Shaping a nanobody against a bacterial NifU domain

Our starting design is a nanobody of 116 residues that sits against a largely helical surface of its target, a bacterial NIF system FeS cluster assembly NifU N-terminal domain-containing protein. Every structure and every shift in binding here is computed rather than measured.

The target sequence: MYQQLIIDHNKNPRNFCKLENASHSADGYNPLCGDEITVSFIEKDSIIENIAFMGSGCAISKASASIMTSTLKGMKVEDAKALFEKFHTLATTGESTNDMGKLSVLAGVHKYPARVKCATLAWHTFQGALNNSQEIIKTE

The starting nanobody: EVQLVESGGGLVQPGRSLTLSCAASGFTFDDADVGWYRQAPGKQRELVAAIAAKYIHYADSVKGRFTISRDNAKNSIYLQMNSLRPEDTALYYCAAFDFATDSNYWGQGTQVTVSS

Co-folded model of the target and the binder:
């Protein structure tokens, strides 16, 4: 039975490891909170076969990365991009759709603009990893 | 000072009902994710039920028997526990995550004991 709250993902982050032989990787940084994250994944036939993250930061950023990697694993890259657009709307407005599932636990950040950057850092870093960016992805 | 104070626990017979209450203060309650956890002797603490915005989740073991609710006007969280079983015996904790401070808050717990 998997726990659904931010506290559970912060205490027991999913996919919190170094991923060997990753086909995609990027680093992200949130200068306001000092959050640091690396997202890496293995893509095969446009499927995210495995995805992981490392880093340090606030409870929101860690939980967001944990939920993101759990959700994107096994997903088509195109569907992951579409999901990020929906998540960005959730994080900035609080509006969610029925297919958001566990990501809805992060809806509360929309009331706190600085926390939106914490919640979206992992997702922007994933997007950077898709492009194999060698520059640090920032949410500022 | 942040406080979460549970009440409503007690000794009940199997098949009976209890309502747990949790009174919250010292943080922006309306924006918080909230939930109930429980810990039986010798076991790890487990999530029972949670409310995060419109999202409501129940552990499989309590689905259909327990109902979580919140009353933002009273800064309160409730757990209606119906059809209680001996396996529900545990210390029940109220919990909240405050997005403003990036912090989890816990109550002290209220004991629920289900036995003949």
């Amino acid at each position: 039975m998997y726990q659904q709250l931010i506290i559970d993902h912060n205490k027991n982050p999913r996919n919190f490891c170094k991923l060997e032989n990753a086909s995609h990787s990027a680093d992200g940084y949130n200068p306001l909170c000092g959050d640091e994250i690396t997202v890496s994944f293995i893509e095969k036939d446009s499927i995210i076969e495995n995805i992981a993250f490392m880093g340090s930061g606030c409870a929101i950023s860690k939980a967001s990365a944990s939920i993101m990697t759990s959700t994107l694993k096994g997903m088509k890259v195109e569907d992951a991009k579409a999901l990020f657009e929906k998540f960005h709307t959730l994080a900035t407005t609080g509006e969610s759709t029925n297919d958001m599932g566990k990501l809805s636990v992060l809806a509360g950040v929309h009331k706190y603009p600085a926390r939106v950057k914490c919640a979206t850092l992992a997702w922007h870093t994933f997007q950077g990893a898709l492009n194999n960016s060698q520059e640090i992805i920032k949410t500022e | 000072e942040v406080q979460l104070v549970e009440s409503g626990g007690g000794l009940v017979q199997p098949g009976r009902s209890l309502t747990l209450s949790c009174a919250a203060s010292g943080f922006t309650f309306d924006d918080a994710d909230v939930g109930w956890y429980r810990q039986a002797p010798g076991k790890q603490r487990e999530l029972v039920a949670a409310i995060a915005a419109k999202y409501i989740h129940y552990a499989d073991s309590v689905k259909g028997r327990f109902t979580i609710s919140r009353d933002n006007a009273k800064n309160s969280i409730y757990l209606q526990m119906n059809s209680l079983r001996p396996e529900d015996t545990a210390l029940y904790y109220c919990a909240a995550f405050d997005f403003a401070t990036d912090s989890n808050y816990w109550g002290q717990g209220t004991q629920v004991t289900v036995s003949s």

The binder's third binding loop, CDR3, supplies much of the contact. Its F97 rests on target I6, A59 and I60, and its F99 lies among target I6, I60, L106, G108, V109 and Y112. CDR1 reaches target K111 and Y112, CDR2 covers target S104 and V105, and the framework meets target L5, I7 and D8.

Is the D102S version predicted to be a better binder than the start? No, a far poorer one. Binder D102 rests on target C58 and A59 and hydrogen bonds to the backbone of target A59 and I60. With serine, no reliable pose emerges; perhaps so small a side chain offers this patch too little.

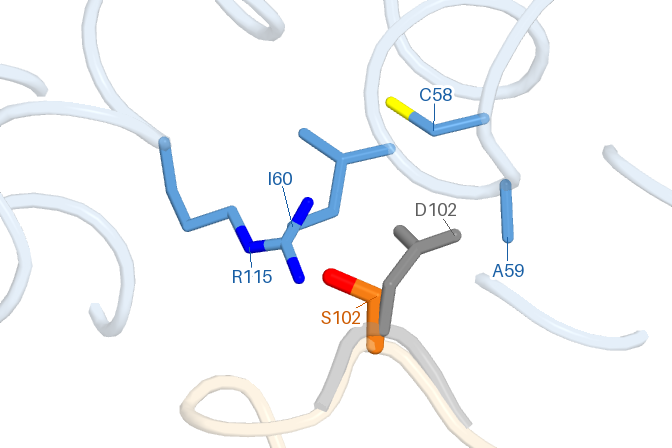
D102S laid onto the earlier pose, with the old side chain gray, the new one orange, and target C58, A59, I60 and R115 blue. In every panel, a dashed line is a polar contact in that particular model; the discussion ignores those that don't recur across predictions.

Does D31G improve or worsen binding? It improves predicted binding and becomes the running best. The aspartate's salt bridge to target K111 and hydrogen bond to target Y112 disappear, and glycine only grazes target G108 and K111. However, binder D33 gains contact with target V105, and binder Y55 with target K102. Removing the side chain may let the loops settle more comfortably.

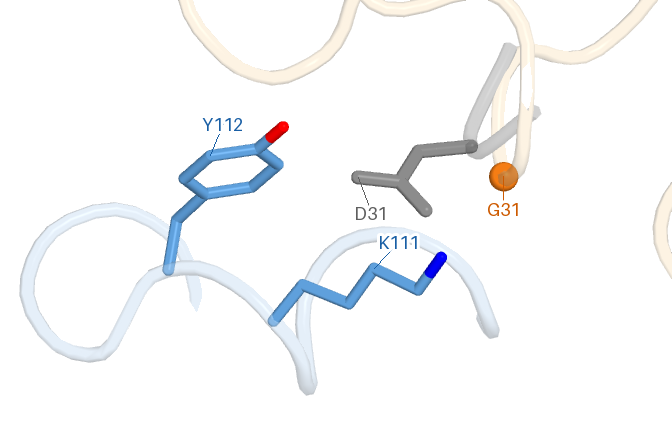
D31G beside target K111 and Y112.

Does D30S+H57N favour binding or disfavour it? The prediction strongly disfavours it. Binder position 30 loses its salt bridge to target K111, and the pose changes, carrying position 57 from target Q4 over to K111 and P113. The lost charge may have been an anchor, though we cannot separate the two changes.

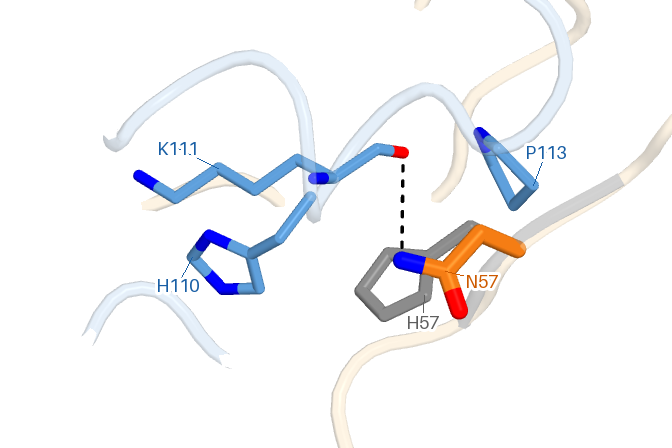
H57N near target H110, K111 and P113, with the old binder laid onto the new pose.

Would A96H be preferred over the running best? No, the running best is predicted to bind far better. Binder A96 just brushes target I7, and the histidine variant cannot be placed confidently. There is probably too little room for a ring.

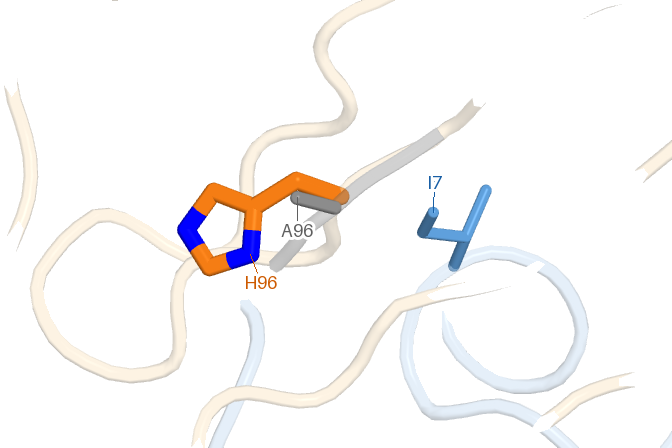
A96H laid onto the earlier pose beside target I7.

Is Y55L+A96K+N104P worth pursuing? No, its computed binding is much worse, with no dependable pose. Binder Y55 had covered target G101, K102, S104 and V105, while A96 and N104 met target I7. Losing the ring, crowding in a lysine or constraining the backbone with proline could each be responsible.

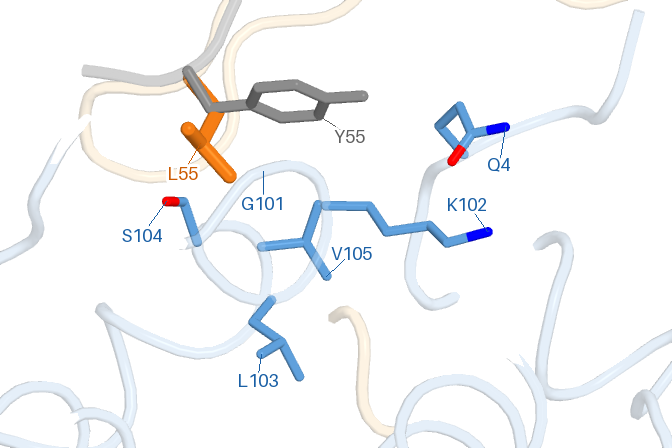
Y55L laid onto the earlier pose near target G101, K102, S104 and V105.

Any binding benefit from A53G+H57N? None; it is a large predicted liability. Binder position 53 loses its light touch on target A107, position 57 moves from target Q4 to Q3, and Y55 lets go of target K102. Glycine may loosen CDR2, but these modest differences hardly explain so large a drop.

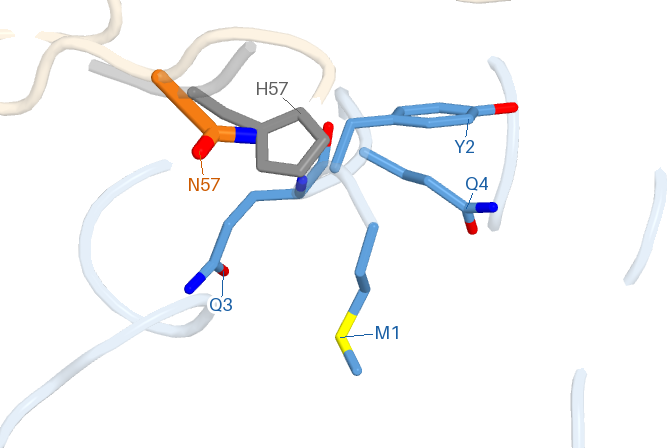
H57N beside target M1, Y2, Q3 and Q4.

Does D33N+A52V+H57N make a better binder than the running best? Yes, by prediction, and all three changes carry forward. Binder positions 33 and 52 had both leaned on target V105. Now N33 hydrogen bonds to that residue's backbone and, through its own backbone, to target Q3, while the larger V52 spans target M1, Q3 and V105. Binder N57 leaves target Q4 to bond with the backbone of M1.

The pose shifts too: binder Y37 trades target L5 and D8 for a hydrogen bond to Q3, binder N104 also bonds to Q3, and F97 gains target I7. The trio seems to gather the binder around the target's N-terminus, though no single change can claim the credit.

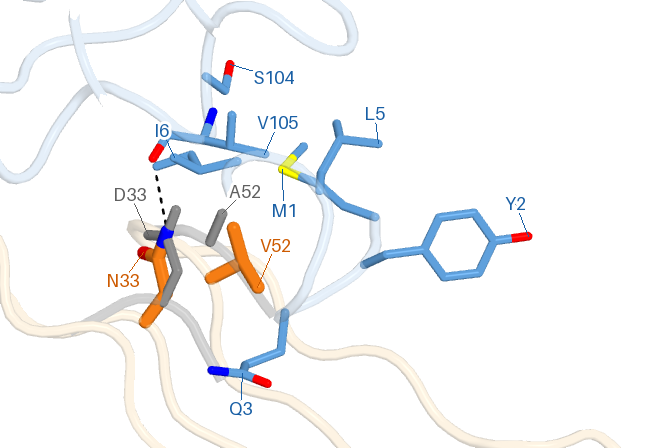
A52V and D33N near target M1, Q3 and V105.

Will N33I+G35R+D98E strengthen or weaken binding? It sharply weakens modelled binding and leaves the pose uncertain. Isoleucine cannot make the side-chain hydrogen bond from binder N33 to target V105, and arginine adds bulk where binder G35 skims target Q3. Either could matter, as could lengthening binder D98 beside target Y112.

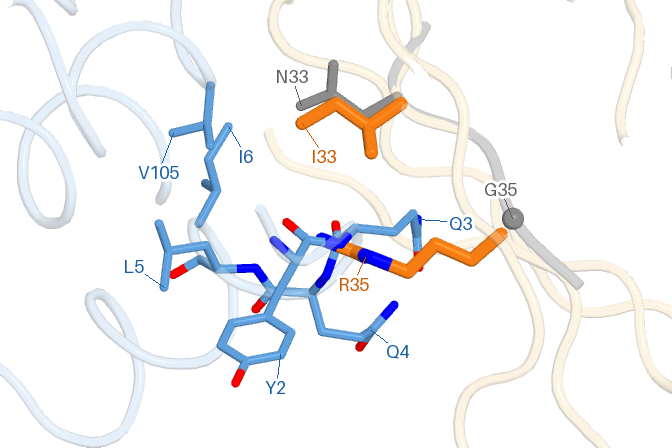
N33I and G35R laid onto the earlier pose near target Q3, I6 and V105.

Is binding favoured or disfavoured by G31K+A100V? Heavily disfavoured in the prediction, with no convincing pose. Binder G31 lies by target K111, so a lysine might be repelled. Binder A100 rests on target Y112 and bonds through its backbone to target R115, an arrangement that branched valine might strain.

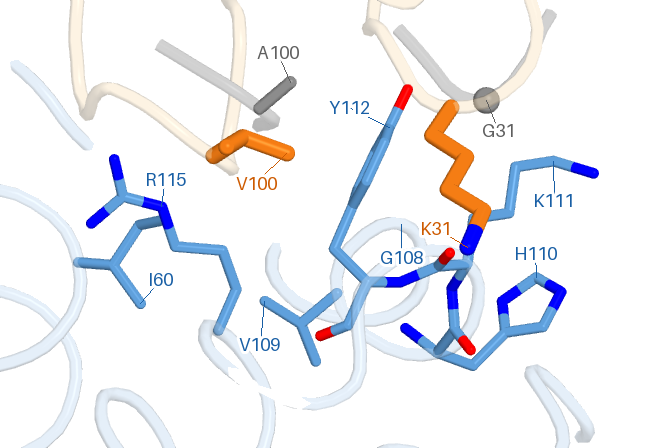
A100V and G31K laid onto the earlier pose near target K111, Y112 and R115.

Would we choose D30Q+A53M+T101D for engaging the target? No, the running best is expected to bind far better, and the variant's placement is unreliable. Glutamine removes the charge that pairs with target K111. Binder A53 had only grazed target S104 and A107, and T101 target R115, but light contact need not mean spare room.

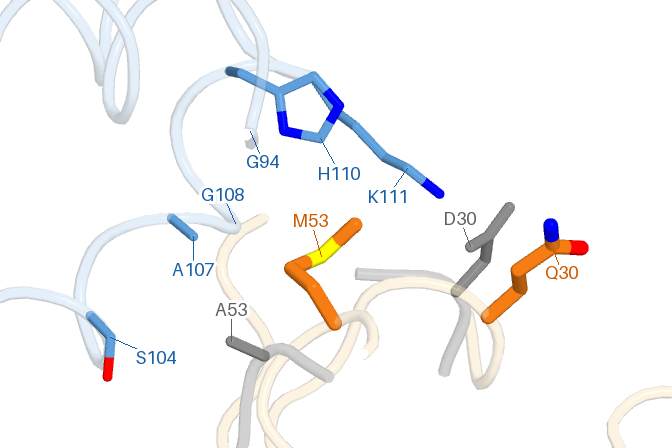
A53M and D30Q near target S104, A107 and K111.

Is Y55E+N57I+A100V worth taking further? No, predicted binding falls steeply. Binder position 55 swaps packing on target S104 for a hydrogen bond to S96, position 57 leaves target M1 for Y2, and V100 keeps target Y112 but loses the backbone bond to R115. Binder D102 also loses part of its hold on target C58 and A59. New framework contacts with target M1 apparently cannot compensate.

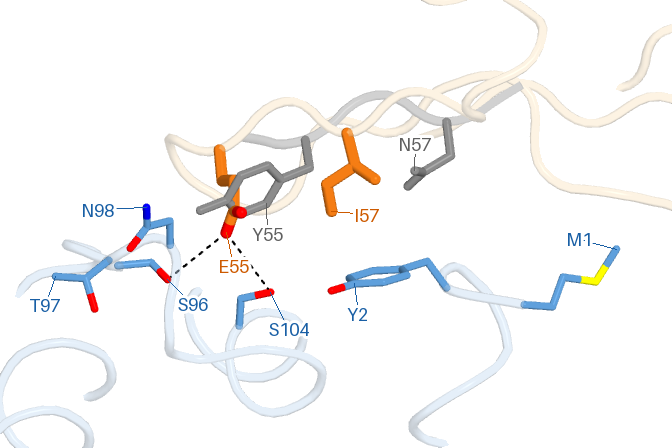
Y55E and N57I near target M1, Y2, S96 and S104.

Anything to gain from F97L+F99S+N104T? Nothing; the computed penalty is large and no pose is trustworthy. Both binder phenylalanines had pressed on target I6 and I60, and N104 had hydrogen bonded to target Q3 and Q4. Smaller side chains plausibly leave that hydrophobic surface poorly covered.

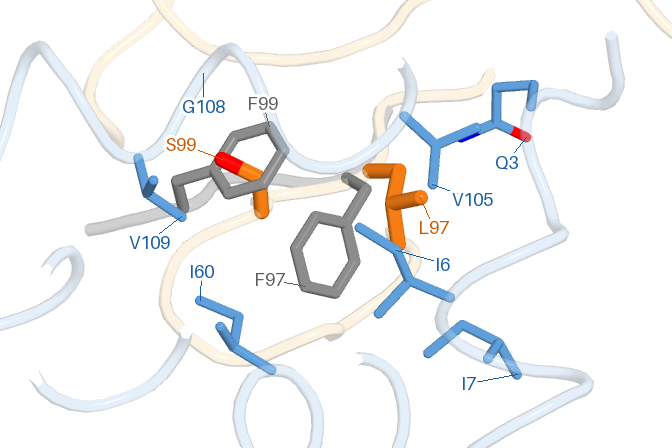
F99S and F97L laid onto the earlier pose near target I6, I7, I60 and V109.

Is the A50H+D98Y version the better binder? No, it is predicted to be far poorer, without a well-defined pose. Binder A50 had lightly touched target M1 and Q3, and D98 target Y112. Rings at these margins may crowd the interface.

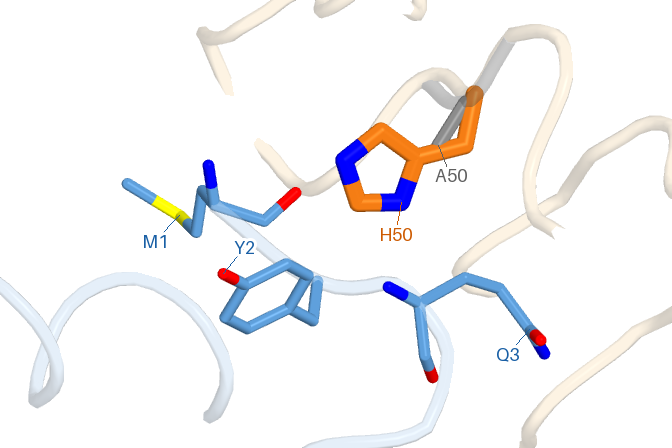
A50H laid onto the earlier pose beside target M1, Y2 and Q3.

Can you tell whether Y55W+F99L+D102N improves or worsens binding? It greatly worsens predicted binding, and no clear pose remains. The changes enlarge the binder's ring at target S104, remove its ring from the hydrophobic patch, and neutralise its charge by target A59 and I60. Losing binder F99 is a reasonable suspect, though untested alone.

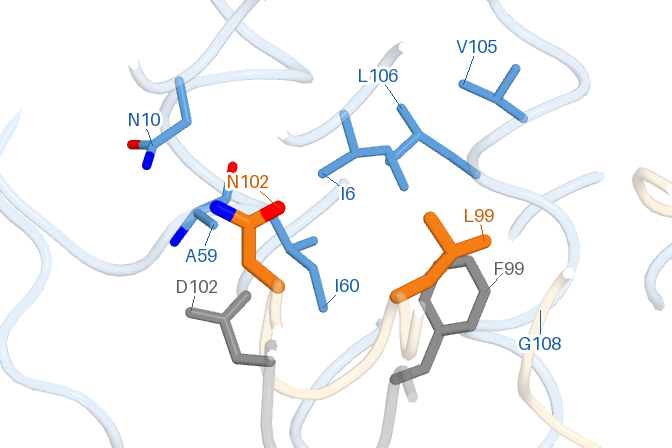
F99L and D102N laid onto the earlier pose near target I6, A59, I60 and L106.

Does G31S+G35S work for binding or against it? Strongly against, by computation. Both glycines had made only glancing contact; now binder S31 packs against target K111 and Y112 and hydrogen bonds to the latter, while S35 bonds to target Q3. Yet binder N33 and Y37 lose their bonds to Q3, and F97 loses target I7. The new contacts seem to displace more useful ones.

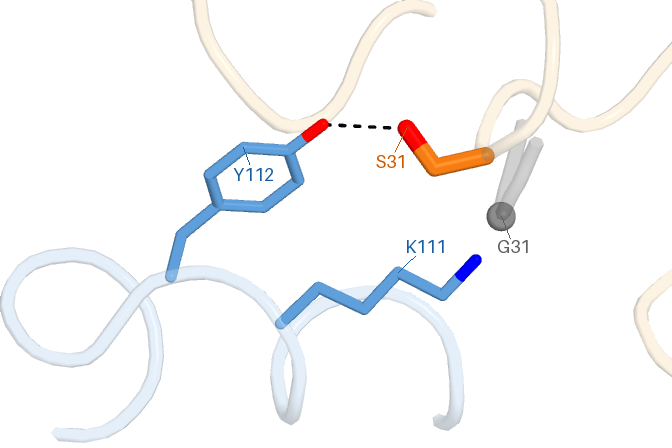
G31S beside target K111 and Y112.

Would N33D+T101S be preferred over the running best? No, its modelled binding is far weaker and its pose unresolved. Binder N33 can donate a hydrogen bond to the backbone of target V105, which a charged aspartate side chain cannot. That is a plausible cause, although trimming binder T101 beside target R115 may contribute.

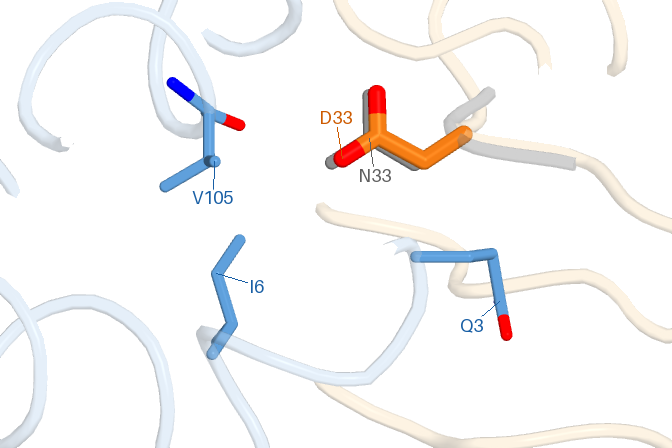
N33D laid onto the earlier pose near target Q3, I6 and V105.

Is F29L+D102V worth pursuing? Yes, it is predicted to bind better and becomes the running best. Binder V102 gives up target C58 and the aspartate's bonds to the backbone of target A59 and I60, and packs against A59, I60 and R115. Nonpolar packing may replace those bonds in a way serine could not. Binder position 29 has no lasting target contact before or after, but could act indirectly.

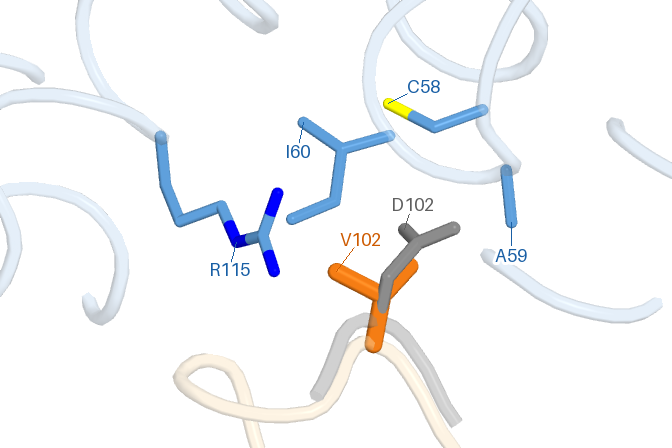
D102V beside target C58, A59, I60 and R115.

Any binding benefit from D30N+N104F? None; the predicted cost is large. Binder N30 merely brushes target K111, with the salt bridge gone. Binder F104 lies against target Q3, Q4 and I7 but lacks the asparagine's hydrogen bonds to both glutamines. Extra packing seems a poor exchange for these polar links.

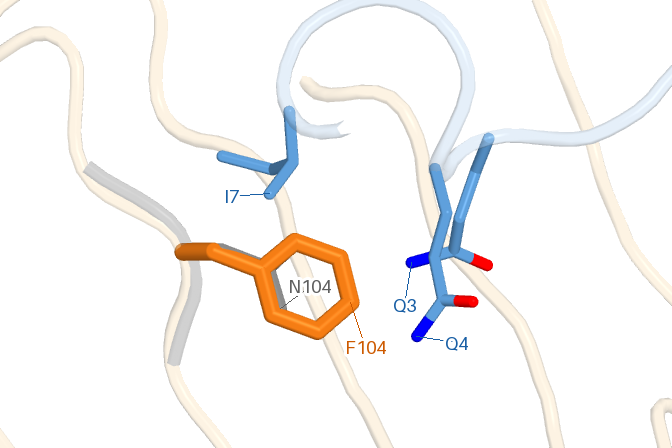
N104F beside target Q3, Q4 and I7.

The best design overall carries F29L+D31G+D33N+A52V+H57N+D102V. Its interface is confidently modelled, and it is predicted to bind far better than the start.

Its sequence: EVQLVESGGGLVQPGRSLTLSCAASGFTLDGANVGWYRQAPGKQRELVAAIVAKYINYADSVKGRFTISRDNAKNSIYLQMNSLRPEDTALYYCAAFDFATVSNYWGQGTQVTVSS

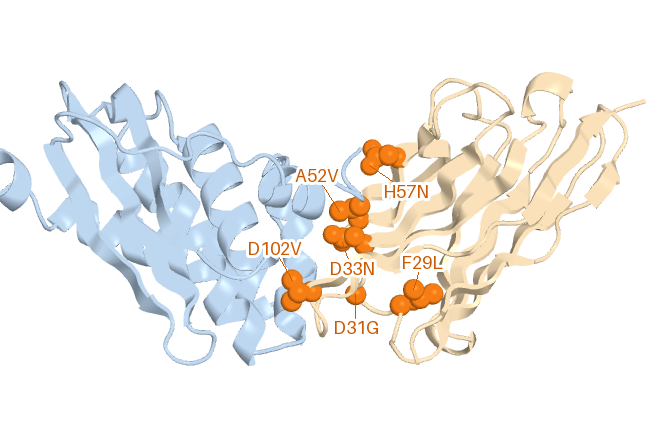
The whole final complex, with the target pale blue, the binder pale orange, and side chains that differ from the start as orange spheres.

So what does this target want from a binder? The predictions favour a hydrophobic CDR3: aromatic F97 and F99 over target I6 and I60, small A100 against target Y112, and V102 on target A59 and I60, with the backbone of binder 99 and 100 bonding to target R115. Around that core they favour specific polar partners: acidic D30 for target K111, neutral N33 for the backbone of target V105, and Y37 and N104 for target Q3. In CDR2, V52 packs between the target's N-terminus and V105, and Y55 covers target S104.

They also favour keeping glycine at binder 31 and 35, and avoiding bulk at 50, 53 and 96, smaller replacements for the CDR3 phenylalanines, and loss of the charge at 30. Most of these preferences come from changes made together, so they are better supported as a pattern than position by position.